User: The target is small ribosomal subunit protein bS6c: MSTTIKYEMMILLTEEFNDNELKTWAFNYAKALRKLNASEISVISRGKRDLSYEIANQKRGNFIQISFSSIPKYIENFSSSLKFDSNVLRFLVLNKTNNVKKF

The starting antibody Fv, its heavy (H:) and light (L:) chains each numbered sequentially, is: VH: QITLKESGPTLVKPTQTLTLTCTFSGFSLSTGVNSVSWIRQPPGKALEWLALIRSTDTKFNNPSLKSRLTVTKDTSKNQVVLTMTNMDPVDTATYYCARPELQGIFAYWGQGTLVTVSS VL: DIQMTQSPSSLSTSVGDRVTITCRASQGVGSNLAWYQQKPGKAPKLLIYEADTLLSGVASRFSGSGSGTDFTFTISSLQPEDVATYFCQQWGSTSLTFGQGTKLEIK

Expert: All structures and binding effects here, however plausible, are computed rather than measured.

User: What does leucine in place of H:Ser35 do?

Expert: It is computed to be neutral, so the baseline stays. In CDR-H1, serine only grazes target Ser86, while leucine rests against target Phe84. That hydrophobic pairing looks suitable but brings no clear advantage.

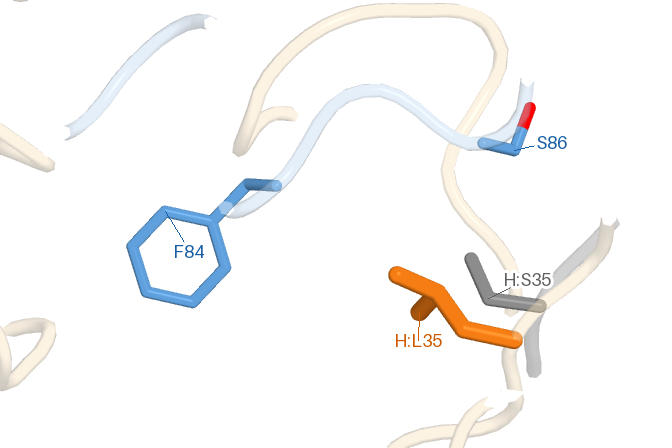
Leucine in place of H:Ser35, with the old side chain gray, the new one orange, and target Phe84 and Ser86 blue. These views use one predicted model apiece and draw its polar contacts as dashes; the description keeps to bonds found in a majority of the models.

User: And histidine in place of L:Ser93?

Expert: Little change is predicted, and serine stays. Either residue hydrogen-bonds from the CDR-L3 backbone to target Ser80. Histidine also lies against target Glu76 and hydrogen-bonds to it, without evident benefit.

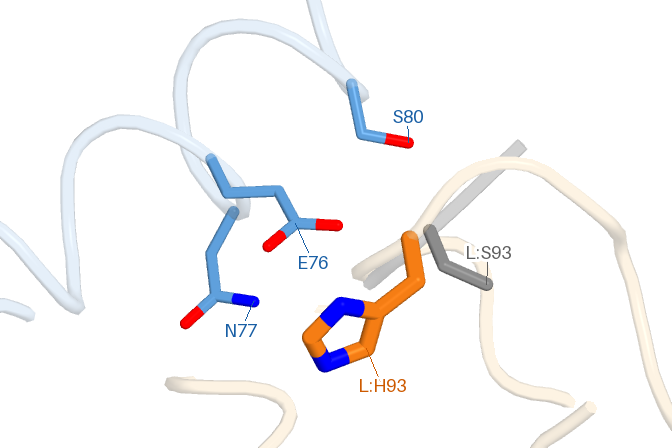
Histidine in place of L:Ser93, near target Glu76, Asn77 and Ser80.

User: What about lysine in place of H:Arg54?

Expert: This is a predicted gain, and the mutant becomes the baseline. Arginine in CDR-H2 hydrogen-bonds to the target backbone at Lys83, Asp85 and Val88, and lysine keeps the Lys83 and Val88 bonds. Elsewhere, the H:Pro100 backbone gains a bond to target Ser86, and L:Glu50 meets target Ala32. Lysine's compact charged tip may fit more easily among the backbone carbonyls.

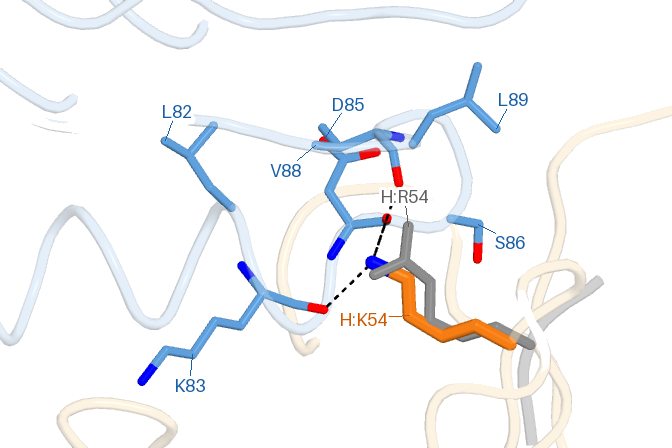
Lysine in place of H:Arg54, near target Lys83, Asp85 and Val88.

User: How does valine in place of H:Pro100 fare?

Expert: The prediction is about level, so the baseline is unchanged. Proline's backbone bond from CDR-H3 to target Ser86 gives way to faint contact with target Phe84 and Ser86. The L:Gly28 backbone gains a bond to target Asn77, while L:Glu50 leaves target Ala32.

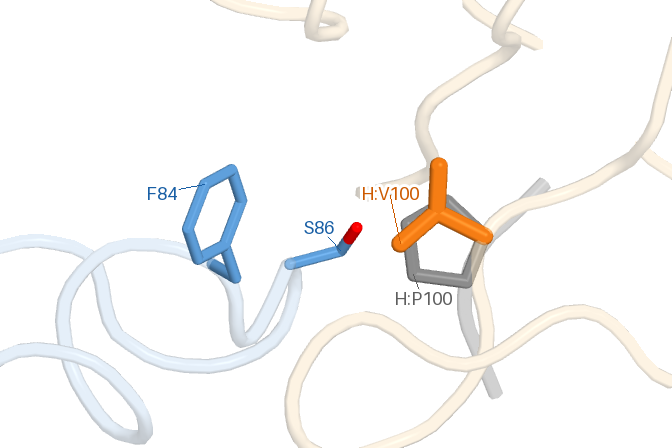
Valine in place of H:Pro100, near target Phe84 and Ser86.

User: And glutamine in place of L:Thr53?

Expert: A large predicted loss rules it out. Threonine in CDR-L2 hydrogen-bonds to target Lys31 and Lys35, which glutamine hardly engages. Among other shifts, H:Leu102 loses target Asn28 and H:Pro100 loses its bond to target Ser86, though H:Gln103 gains one to target Tyr29. Threonine's short reach probably places its hydroxyl where these helix lysines can use it.

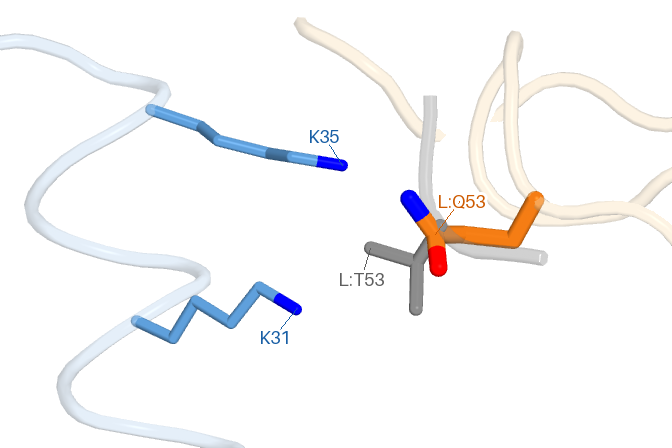
Glutamine in place of L:Thr53, beside target Lys31 and Lys35.

User: What happens with phenylalanine in place of L:Gly92?

Expert: It is computed to be strongly unfavorable and is dropped. Glycine in CDR-L3 bonds through its backbone to target Asn77. The mutant cannot be placed reliably, so its contacts are unknown. The ring may lack room, or the loop may need glycine's flexibility.

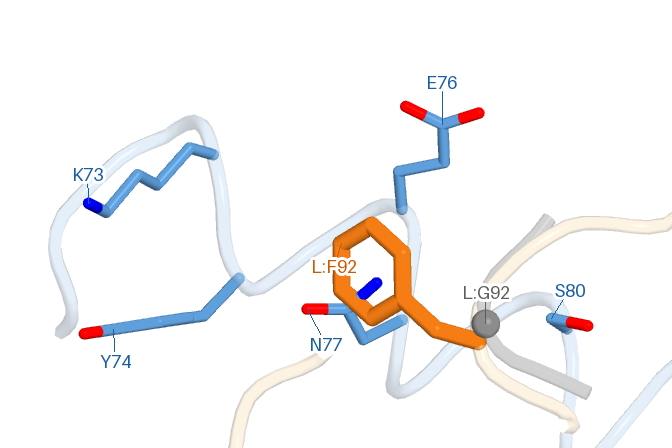
Phenylalanine in place of L:Gly92, overlaid on the baseline's pose near target Glu76, Asn77 and Ser80.

User: And phenylalanine in place of H:Asn34?

Expert: The edit is computed to be favorable and joins the baseline. Asparagine in CDR-H1 shares a backbone-to-backbone hydrogen bond with target Ser86, which phenylalanine merely brushes, and H:Val33 and H:Ser35 also lose contacts. However, H:Gln103 gains a hydrogen bond to target Ser81, L:Glu50 a salt bridge to target Lys35, and L:Trp91 contact with target Phe84. The benefit seems indirect, perhaps from the loops settling differently.

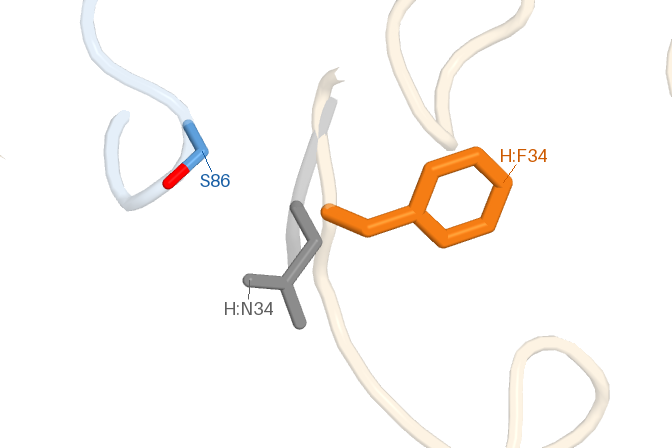
Phenylalanine in place of H:Asn34, beside target Ser86.

User: What about tyrosine in place of L:Trp91?

Expert: The predicted loss is large, so tryptophan stays. From CDR-L3 it covers target Ser81 and Phe84, hydrogen-bonds to Ser81, and bonds through its backbone to target Ser80. Tyrosine only skims those serines, and H:Gln103, L:Gly30 and L:Glu50 lose polar contacts too. The smaller ring apparently cannot replace the broad indole against this helix.

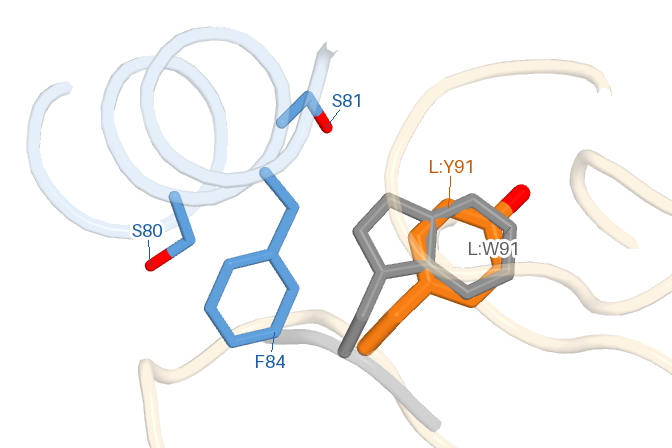
Tyrosine in place of L:Trp91, near target Ser80, Ser81 and Phe84.

User: What does valine in place of H:Pro100 do on the present baseline?

Expert: Here it gives a predicted gain and is carried forward. Both residues make only marginal contact with target Phe84 and Ser86, so local contacts do not explain it. H:Ser35 gains a bond to the target Phe84 backbone, H:Lys54 leans on target Lys83, and L:Asn32 bonds to target Ser80, while H:Gln103 and L:Ser93 lose bonds. Only H:Phe34 distinguishes this from the earlier valine mutant, suggesting that the benefit depends on it.

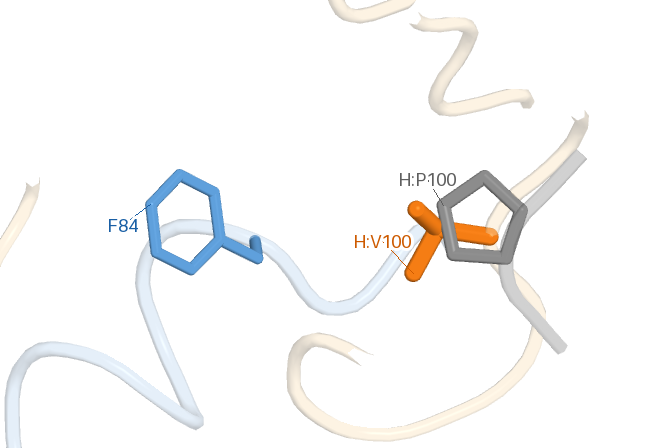
Valine in place of H:Pro100, beside target Phe84.

User: And glutamine in place of H:Glu101?

Expert: No clear difference is computed, and glutamate remains. Its backbone bond from CDR-H3 to target Ser86 fades to slight contact with target Ser86 and Asn87. Neither that bond nor the charge appears essential.

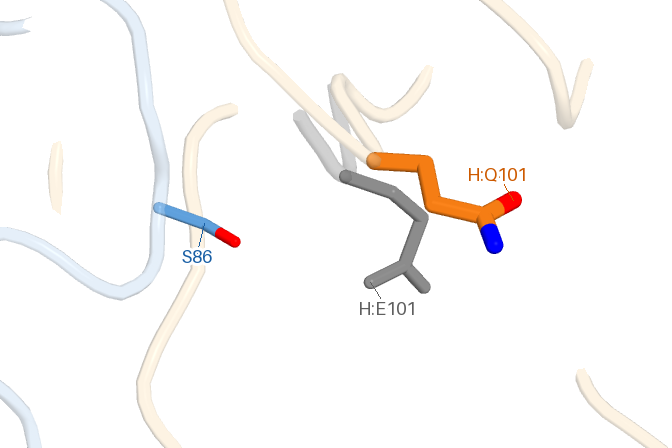
Glutamine in place of H:Glu101, beside target Ser86.

User: How about isoleucine in place of H:Val100?

Expert: It is a predicted tie, so valine stays. Isoleucine presses against target Phe84 and makes a backbone bond to target Ser86, both of which valine only grazes. H:Gln103 also adds a backbone bond to target Asp85. Either branched side chain seems to fit.

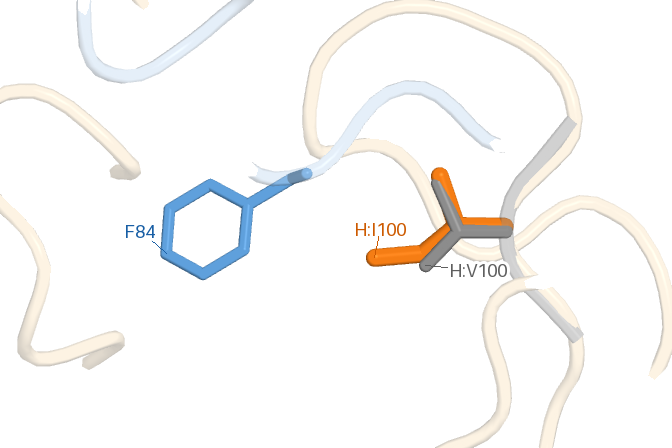
Isoleucine in place of H:Val100, beside target Phe84.

User: What comes of serine in place of L:Gly30?

Expert: The mutant is computed to match the baseline and is not kept. Glycine's backbone bond from CDR-L1 to target Asn77 is exchanged for packing against target Leu36 and Asn77, while H:Gln103 and L:Thr53 gain hydrogen bonds. These changes may roughly cancel.

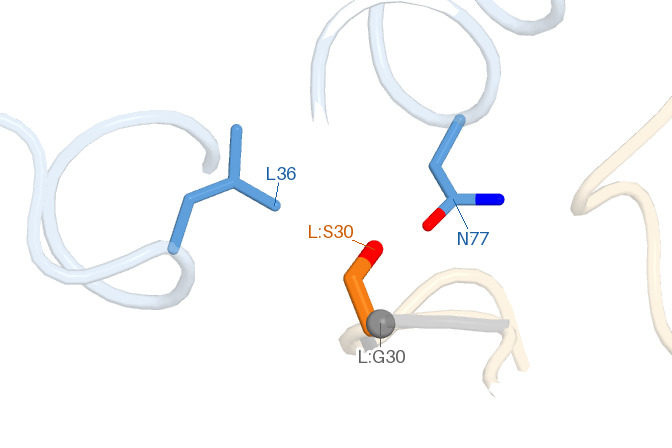
Serine in place of L:Gly30, near target Leu36 and Asn77.

User: And valine in place of H:Leu52?

Expert: Neither gain nor loss is predicted, and leucine stays. Both give target Phe84 a hydrophobic partner in CDR-H2. Among other small shifts, H:Val100 closes on that ring as L:Trp91 leaves it, which may keep it similarly covered.

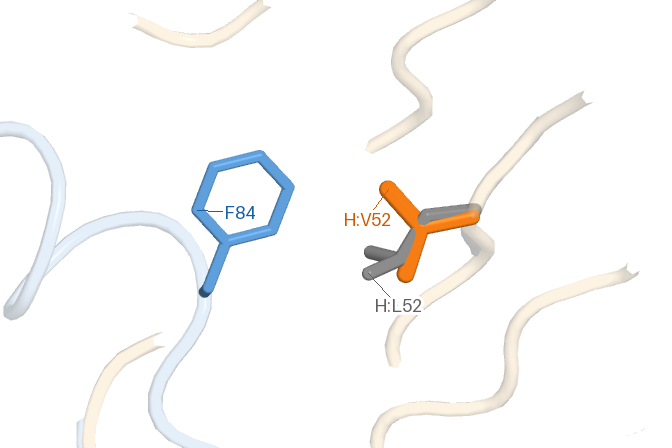
Valine in place of H:Leu52, beside target Phe84.

User: What about histidine in place of H:Lys54?

Expert: This is computed to be highly unfavorable, so lysine remains. In the baseline, lysine bonds to the target backbone at Lys83, Asp85 and Val88 and lies along Lys83. Histidine keeps the Asp85 and Val88 bonds and meets target Ser86, but loses Lys83. H:Val33 also leaves target Gln58, and the L:Glu50 salt bridge breaks. Shorter and mostly uncharged, histidine probably serves these carbonyls less well than lysine or arginine.

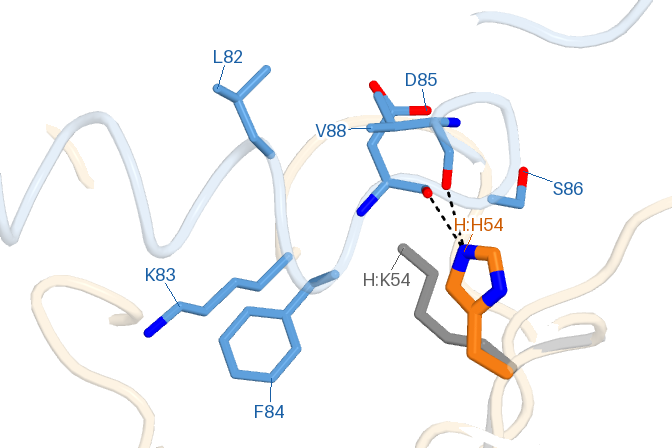
Histidine in place of H:Lys54, near target Lys83, Asp85, Ser86 and Val88.

User: And alanine in place of L:Asn32?

Expert: The computed effect is neutral, and the baseline holds. Asparagine in CDR-L1 hydrogen-bonds to target Ser80 and the target Asn77 backbone, whereas alanine has no consistent contact. New backbone bonds from H:Gln103 and L:Ser93 may compensate. The L:Glu50 salt bridge disappears here too, so losing it need not be costly.

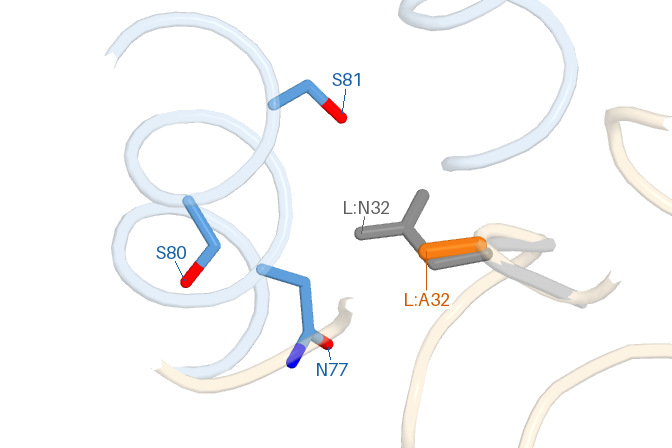
Alanine in place of L:Asn32, near target Asn77, Ser80 and Ser81.

User: How does valine in place of H:Leu29 do?

Expert: It makes little predicted difference and is not adopted. Leucine in CDR-H1 scarcely reaches target Asn57, and valine makes no lasting contact. Neighboring H:Ser30 trades its bond to Asn57 for contact with target Glu16. The position seems peripheral.

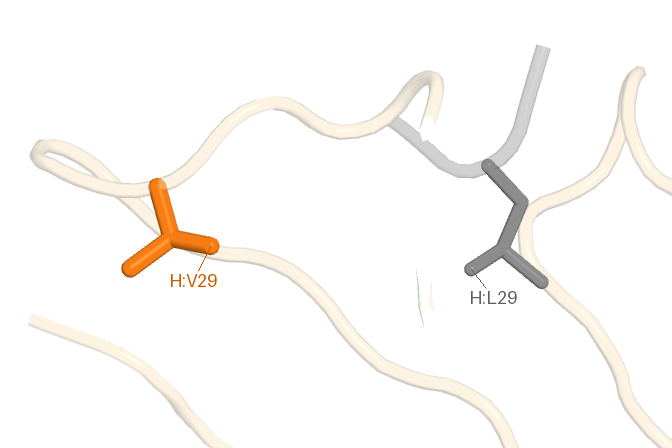
Valine in place of H:Leu29, with the old binder overlaid on the new pose and no target residue close enough to draw.

User: Which design is best overall?

Expert: It carries lysine in place of H:Arg54, phenylalanine in place of H:Asn34 and valine in place of H:Pro100. Together they give a large predicted gain over the start, with a confidently modelled interface.

Its sequence is: VH: QITLKESGPTLVKPTQTLTLTCTFSGFSLSTGVFSVSWIRQPPGKALEWLALIKSTDTKFNNPSLKSRLTVTKDTSKNQVVLTMTNMDPVDTATYYCARVELQGIFAYWGQGTLVTVSS VL: DIQMTQSPSSLSTSVGDRVTITCRASQGVGSNLAWYQQKPGKAPKLLIYEADTLLSGVASRFSGSGSGTDFTFTISSLQPEDVATYFCQQWGSTSLTFGQGTKLEIK

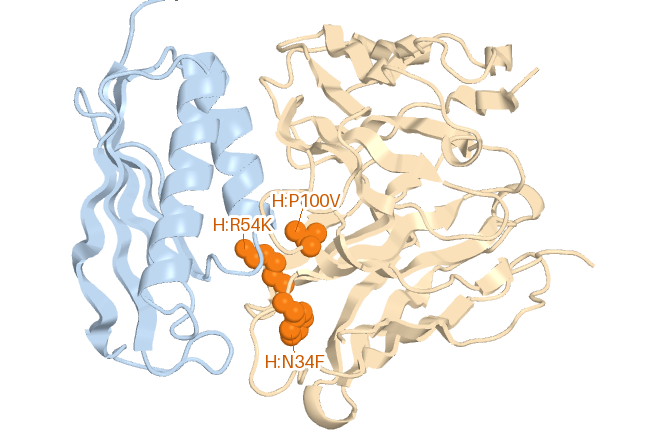
The final complex, with the target pale blue, the binder pale orange and the side chains that differ from the start as orange spheres.

User: What does this target want from a binder?

Expert: The predictions favor a long, positively charged side chain, preferably H:Lys54, facing the target backbone at Lys83, Asp85 and Val88. Along the target's helices, they favor the broad ring of L:Trp91 at Ser80 and Ser81, tiny L:Gly92 at Asn77, and the short hydroxyl side chain of L:Thr53 at Lys35, which also pairs with L:Glu50 and L:Asp52.

Target Phe84 sits among hydrophobic residues, including H:Leu52, H:Phe60 and L:Leu96. Modest aliphatic swaps around it are tolerated, but extra packing brings no predicted gain. H:Phe34, joined by valine or isoleucine at H:100, is favored, possibly through loop shape.

The edits to avoid, by these predictions, are histidine at H:54, glutamine at L:53, tyrosine at L:91 and phenylalanine at L:92.